# Nanobody substitutions against a cupin domain-containing protein

The surface this nanobody covers on its target, a cupin domain-containing protein, is a patch of β-strands bordered by loops. The strands present valine, threonine and tryptophan beside charged side chains, while the loops contribute proline, glycines and several polar or acidic residues.

Target sequence: MRTKAHIIDFEKQTPIDRGTGVKTVPLAGKWIDSTSLTNGVTAFDPGAAIARHYHNCDESVTILEGEATCEVDGDVFTMKAFDTTFVPAGIPHRFWNDSNAPMKILWTYASVNVTRTFTETGETVAHLSSGDQAVVT

Starting nanobody: EVQLVESGGGLVQPGRSLTLSCAASGFTFSKTPMGWYRQAPGKQRELVAAIGRVVAIYADSVKGRFTISRDNAKNSIYLQMNSLRPEDTALYYCAAFVNTGRPRTYWGQGTQVTVSS

A model of the two together, with the target as the first chain:
């Protein structure tokens, strides 16, 4: 039973290096007794990308800084700060930084038990587990 | 007026190579992501490759065999198709992903690629 709100100091969190210029700071999730959502911030260096994938739950992504490019189920978009995607469970997508400046996204999953399935390999991994890297081989 | 004109399609044997070209006009080319799609008979059109200013992405089925590139001086994109397979047989379309406040995709008329013995 949840009895307490949390304030997470972003500046005190240690980023997780996802490889190839992608770093993630988890914020809310099951580690603070969330029952319904997981969120965090991911930073993309210029040219950085995450391989194409889908999740077991709905996802919302808001651009916090810079310019992003994304592909959702074959449709390609550019996005600027505060532009937001909604991607249902099972829908393939990817984000990348095609600019020459840093880019950051706030992502939110409608679950505390999130998976990522890479479309190229069919491999399913737990979100932010050791297998959850920016580039698949 | 946005215009996209594909060329370079044809009949080739499996294992051979082909280069598609798309000449673009009517928009700010250098800042616009571009792509190649294909549609085989009885199938839905699918993204093959897309390219922004520097980053290229590929459909899983063509990764490692196809290369998309762009030449901003010629307002053109290209698709180098190596190790062609019969499954690559399709009408190939050039696309421009224009966003002047609202995303809009523009299409060429397509160029046929047929891979057959």

All structures and changes in binding here are computed, not measured. Numbering runs sequentially along each chain, without an antibody scheme. Every variant is made from the working design, meaning the best so far, and compared with it. Substitutions are always in the binder and carry forward only where stated.

## CDR3, CDR1 and CDR2 over the strands

The first variant changes Asn99 to His in CDR3, where the asparagine hydrogen-bonds to the backbone of target Thr78. It ranks lower than the starting design. No reliable bound structure emerges, so one can only suggest that a bulkier imidazole struggles to reproduce the amide's bonding geometry.

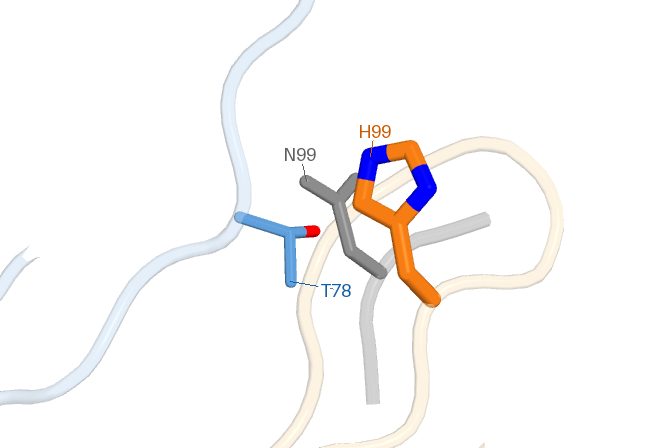
Asn99 to His beside target Thr78, with the old side chain gray, the new one orange and the target blue. Only one of the repeated predictions is pictured each time, with dashes for its possible hydrogen bonds; only those that persist from model to model count as bonds in the text.

Next, Tyr58 to Trp in CDR2 accompanies Asn99 to His. Tyr58 hydrogen-bonds through its backbone to target Arg94, and Asn99 reaches target Thr78. The predicted effect is strongly negative, and the binding geometry is uncertain. Since His99 alone costs less, the large indole probably adds a penalty of its own.

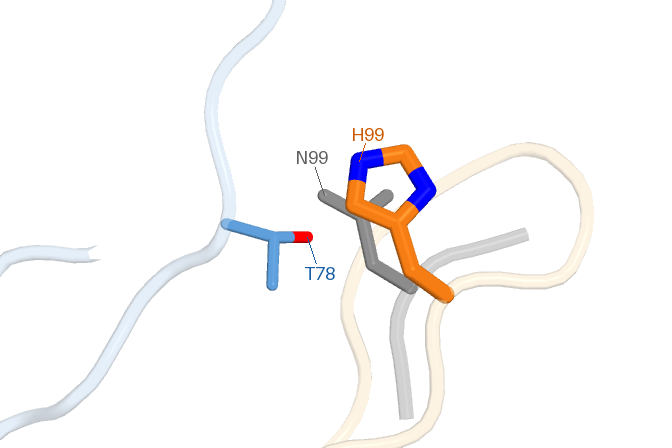
The Asn99 to His substitution of this pair, near target Thr78.

In CDR1, Pro33 to Ala replaces a ring that rests against target Thr78. This variant underperforms in silico. Its contacts cannot be assigned with confidence, but alanine offers less nonpolar surface and may leave the space beside the threonine underfilled.

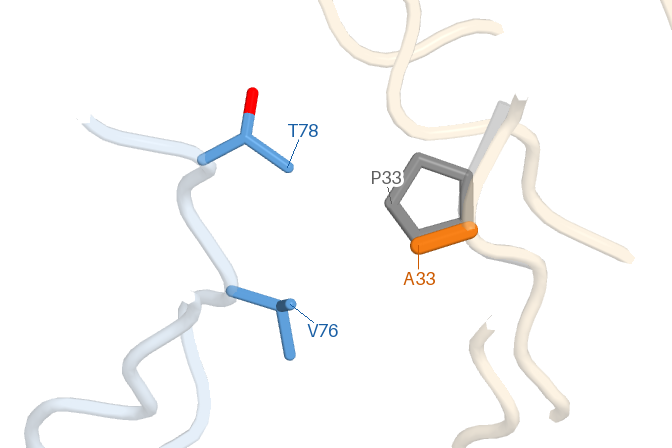
Pro33 to Ala, with target Val76 and Thr78.

Arg53 to Lys and Ile57 to Tyr are tried together in CDR2. Arg53 forms a salt bridge with target Glu67, touches Ser99 and bonds through its backbone to Asp98, while Ile57 lies against target Arg94 and Trp96. The pair is predicted to destabilize the complex substantially. The model gives no dependable placement. Lysine's shorter reach or tyrosine's bulk could be responsible, and the two cannot be separated.

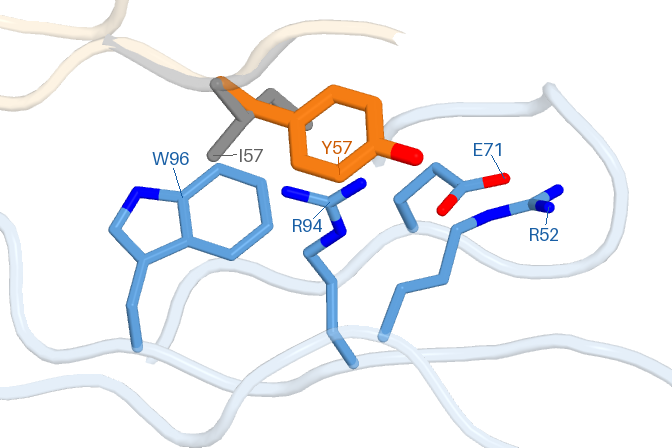
Ile57 to Tyr, overlaid on the earlier design's pose, with target Arg52, Glu71, Arg94 and Trp96.

Phe97 to Tyr adds a hydroxyl to the CDR3 ring that sits on target Val76. The substitution is expected to hurt binding. Where the tyrosine settles is unclear, though a hydroxyl in nonpolar surroundings could lose its water without finding a new partner.

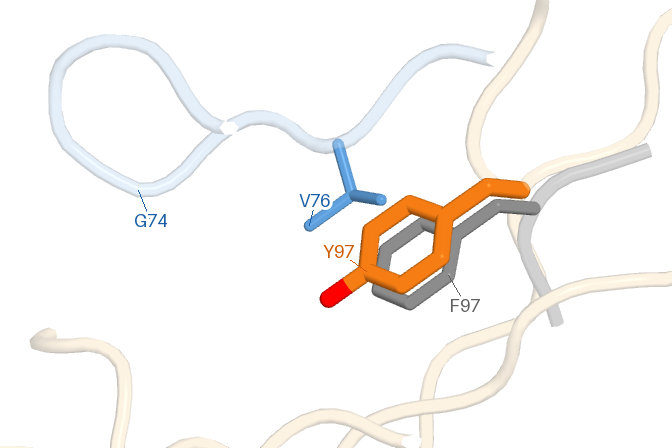
Phe97 to Tyr, with target Gly74 and Val76.

## The CDR2 tip and its neighboring contacts

Val54 to Leu in CDR2 comes with Arg104 to Lys in CDR3. Val54 touches target Asp98 and hydrogen-bonds to it through the main chain, whereas Arg104 has no persistent target contact. This variant outperforms the working design by a wide margin in silico, and both substitutions carry forward.

Leu54 keeps the Asp98 interactions and also reaches target Pro46 and Gly47. A proline ring and the exposed backbone of a glycine make a suitable resting place for a longer aliphatic side chain. Lys104 still makes no lasting contact, so leucine is the likelier contributor, although neither substitution is tested alone.

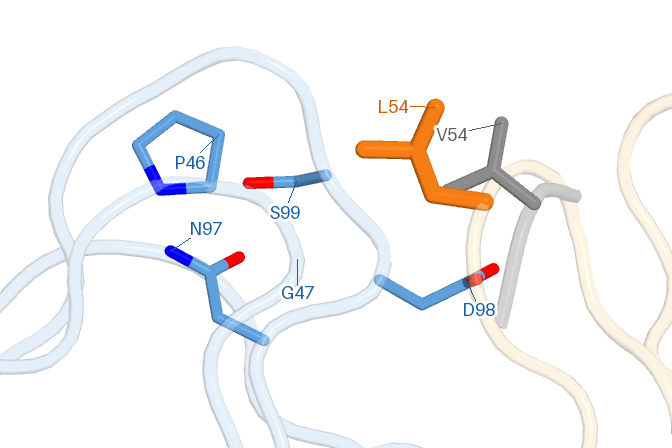
Val54 to Leu among target Pro46, Gly47, Asn97, Asp98 and Ser99.

Leu54 to Ile is then paired with Phe97 to Ser. The leucine covers target Pro46, Gly47 and Asp98, and the phenylalanine covers target Val76. The combination ranks far lower. Ile54 retains Gly47 and Asp98 but loses Pro46, while Ser97 trades packing for a hydrogen bond to the Val76 backbone. Both sites give up nonpolar contact, which the new bond apparently cannot repay.

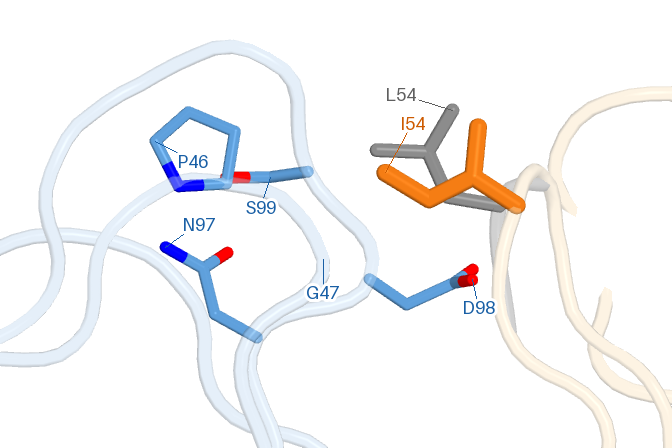
Leu54 to Ile, with target Pro46, Gly47 and Asn97 through Ser99.

Val55 to Ser alters a CDR2 residue that nestles against target Gly47 and Trp96, its backbone bonded to Asp98. The predicted effect is large and negative. There is no trustworthy model of the new contacts, but a small polar side chain is plausibly a poor replacement for methyl groups beside an indole ring.

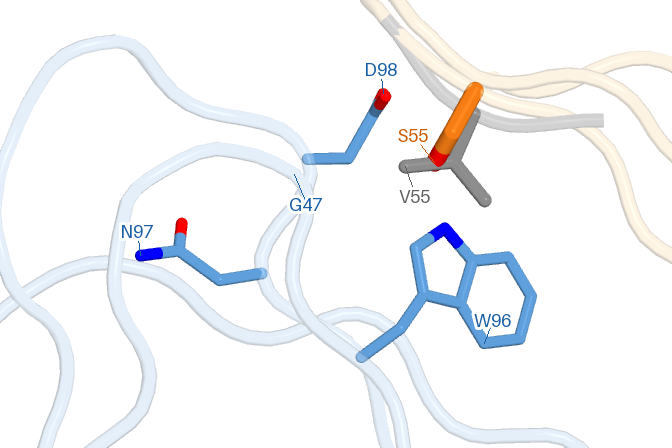
Val55 to Ser, with target Gly47, Trp96, Asn97 and Asp98.

Further along CDR2, Ile57 to Val is combined with Tyr58 to His. Ile57 leans on target Arg94 and Trp96, and in this working design Tyr58 only grazes Arg94. The variant ranks lower. Val57 keeps both partners, while His58 has no sustained target contact. That points tentatively to position 58, though losing so faint a contact hardly explains the result.

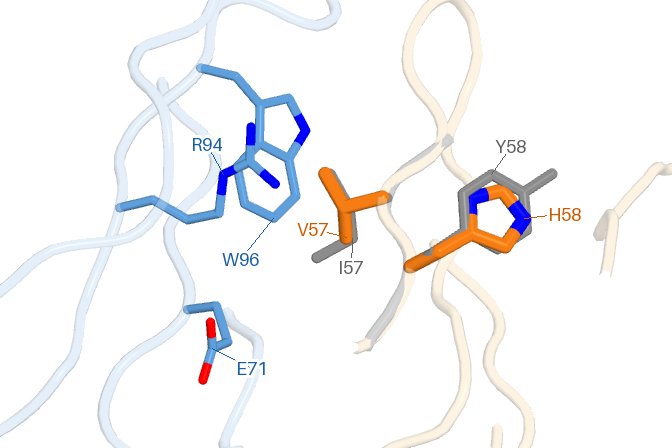
Ile57 to Val and Tyr58 to His, with target Glu71, Arg94 and Trp96.

Val55 to Leu and Phe97 to Val enlarge the side chain on target Gly47 and Trp96 and shrink the one on target Val76. Together they are expected to hurt binding severely. The complex cannot be modelled with confidence. Both replacements are nonpolar, which suggests that size and shape matter at one or both sites.

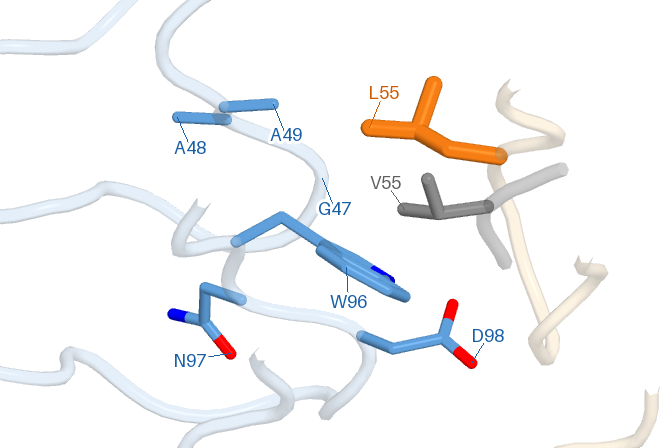
Val55 to Leu, with target Gly47 through Ala49 and Trp96 through Asp98.

Another variant makes Leu54 to Pro and Phe97 to Asn, replacing the leucine on target Pro46, Gly47 and Asp98 and the ring on target Val76. It underperforms heavily in silico, with no well-defined bound arrangement. Proline restricts the backbone and removes its amide hydrogen, while asparagine puts a polar group by a valine. Either could account for the loss.

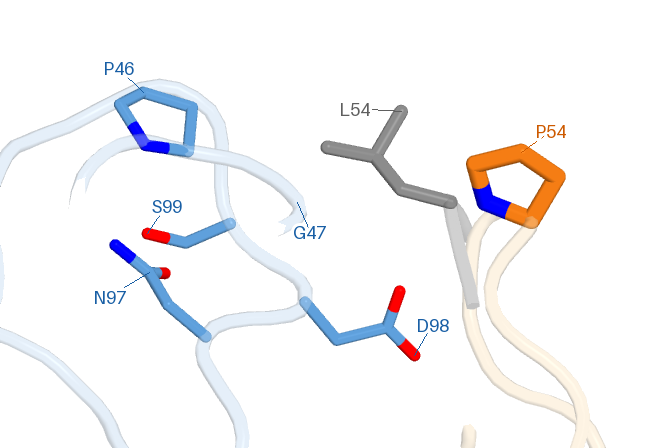
Leu54 to Pro, with target Pro46, Gly47 and Asn97 through Ser99.

## The central strands and the CDR1 edge

Arg53 to Ser is tested alongside Ile57 to Asn. In the working design, Arg53 bonds through its backbone to target Asp98, and Ile57 rests on target Arg94 and Trp96. The pair is predicted to destabilize the complex greatly.

Ser53 preserves the backbone bond. Asn57 still touches Trp96 and hydrogen-bonds to target Arg52, Glu71 and Arg94. Target Arg52 also gains a bond to the backbone of binder Tyr58 and a salt bridge with binder Asp60. These added contacts do not explain the drop. Perhaps burying polar groups costs more than their bonds return, or the long side chain at position 53 is missed.

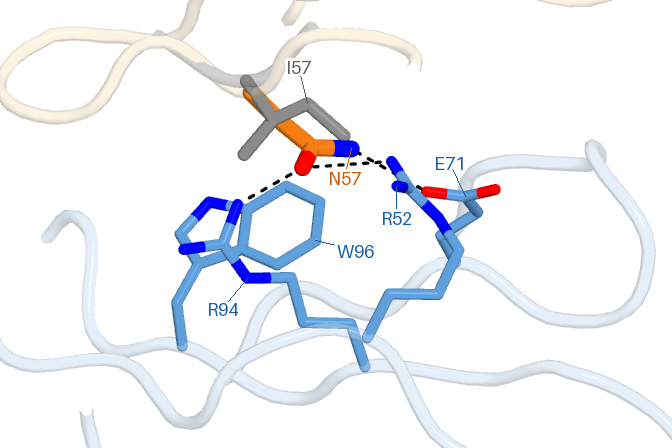
Ile57 to Asn, with target Arg52, Glu71, Arg94 and Trp96.

Pro33 to Val changes a CDR1 residue that now only brushes target Thr78. The predicted effect is positive, and Val33 joins the working design. The valine lightly touches target Thr69, Val76, Thr78 and Asp98. Its branched side chain may fill this space better than proline, consistent with the smaller alanine ranking lower.

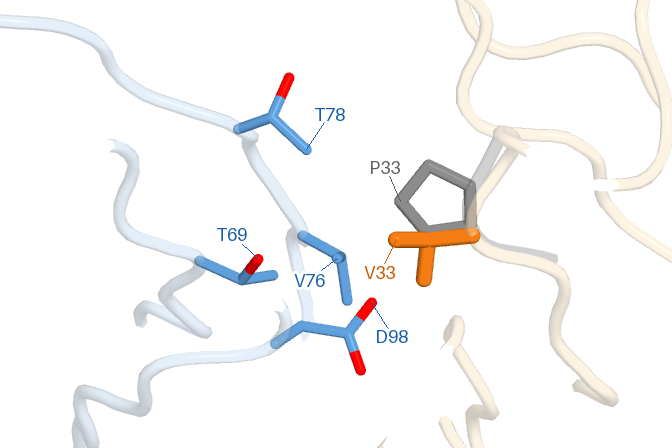
Pro33 to Val, with target Thr69, Val76, Thr78 and Asp98.

Ile57 to Val now appears with Tyr58 to Phe. Ile57 contacts target Arg94 and Trp96, and the Tyr58 backbone bonds to Arg94. The predicted effect is about neutral, so the working design stays as it is. Val57 and Phe58 preserve those interactions, and binder Leu47 gains contact with target Val76. Isoleucine's extra carbon and tyrosine's hydroxyl seem dispensable, at least when removed together.

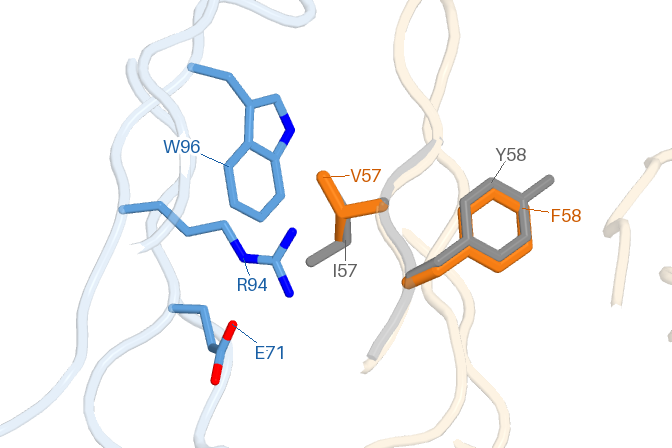
Ile57 to Val and Tyr58 to Phe, with target Glu71, Arg94 and Trp96.

Starting from those same contacts with target Arg94 and Trp96, Ile57 to Val is paired with Tyr58 to Gly. This combination underperforms in silico. Val57 holds its packing, but Gly58 loses the hydrogen bond and only skims Arg94. The variant differs from the preceding one solely at position 58, so a six-membered aromatic ring there may help hold the backbone in place.

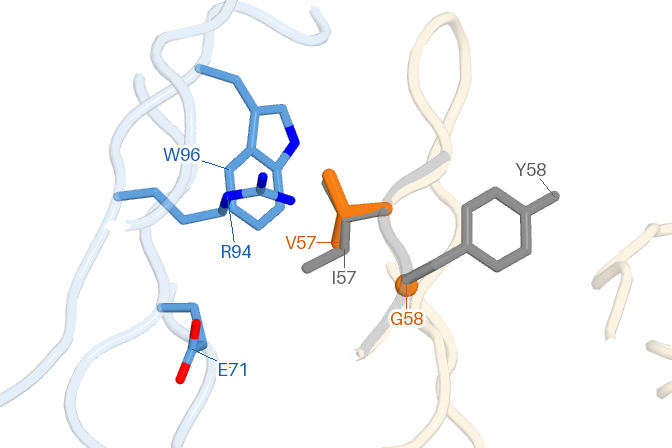
Ile57 to Val and Tyr58 to Gly, with target Glu71, Arg94 and Trp96.

## Between target Gly47 and Trp96

Leu54 to Gly and Val55 to Ile alter adjacent residues whose backbones bond to target Asp98. Leu54 lies on target Pro46, Gly47 and Asp98, and Val55 on Gly47 and Trp96. The variant ranks much lower. Gly54 keeps only its backbone bond, whereas Ile55 retains valine's contacts and adds packing against Asp98. Losing the leucine side chain is the likelier cause, although crowding by isoleucine cannot be excluded.

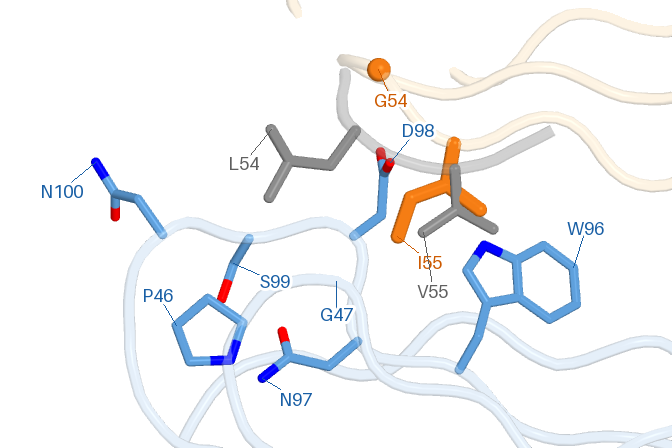
Leu54 to Gly and Val55 to Ile, with target residues including Pro46, Gly47, Trp96 and Asp98.

Val55 to Leu and Phe97 to Val are also tried with Val33 present. As before, Val55 meets target Gly47, Trp96 and Asp98, and Phe97 meets target Val76. The predicted effect is sharply negative.

Leu55 keeps valine's contacts, but Val97 makes only glancing contact with target Val76 and Thr78. Binder Tyr37 shifts its hydrogen bond from the backbone of target Gly74 to that of Val76, binder Leu47 gains Val76, and binder Tyr58 loses its bond to Arg94. Binder Asp60 leaves the like charge of target Glu120 and pairs with target Arg52. This suggests that the nanobody shifts on the surface, possibly to close the gap left by the ring, though neither substitution is isolated.

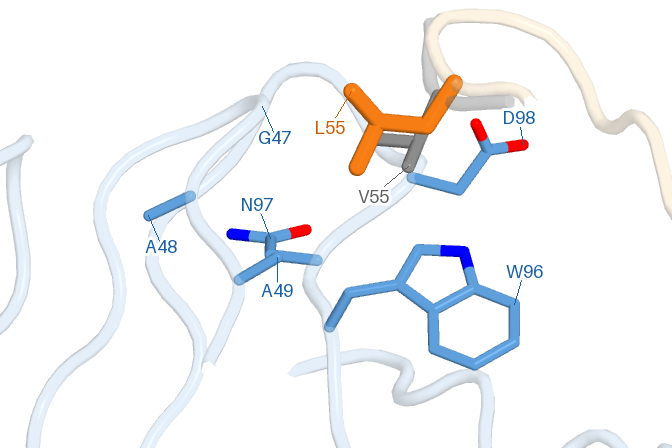
Val55 to Leu, with target Gly47, Ala48, Ala49, Trp96, Asn97 and Asp98.

## The whole interface

The best design overall carries Pro33 to Val, Val54 to Leu and Arg104 to Lys. It ranks far higher than the start, and its interface is predicted with confidence.

Final nanobody: EVQLVESGGGLVQPGRSLTLSCAASGFTFSKTVMGWYRQAPGKQRELVAAIGRLVAIYADSVKGRFTISRDNAKNSIYLQMNSLRPEDTALYYCAAFVNTGRPKTYWGQGTQVTVSS

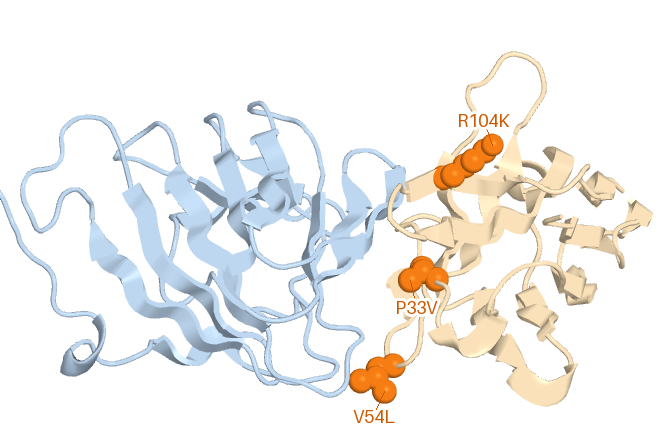
The final complex, with the target pale blue, the binder pale orange and the side chains that differ from the start as orange spheres.

The predictions favor a CDR2 whose backbone at positions 53 to 55 bonds to target Asp98, with closely fitted nonpolar side chains around it. Leu54 reaches target Pro46 and Gly47, Val55 meets Gly47 and Trp96, and Ile57 lies on Arg94 and Trp96. Arg53 adds a salt bridge to target Glu67. Position 58 suits tyrosine, with phenylalanine tolerated alongside Val57.

On the strand bearing target Val76 and Thr78, the models prefer valine at binder position 33, phenylalanine at 97 and asparagine at 99. The framework supplies further contacts that no variant tests directly: Tyr37 with target Gly74, Leu47 with Glu71, Asp60 with Thr119 and Glu120 (despite the like charge), and Lys63 in a salt bridge with Glu120.

The predictions argue against alanine at 33, serine at 55, glycine at 58, tyrosine at 97 and histidine at 99, and against combinations that shrink Leu54 or Phe97. Above all, they favor keeping well-fitted nonpolar contact with this target over trading it for additional hydrogen bonds.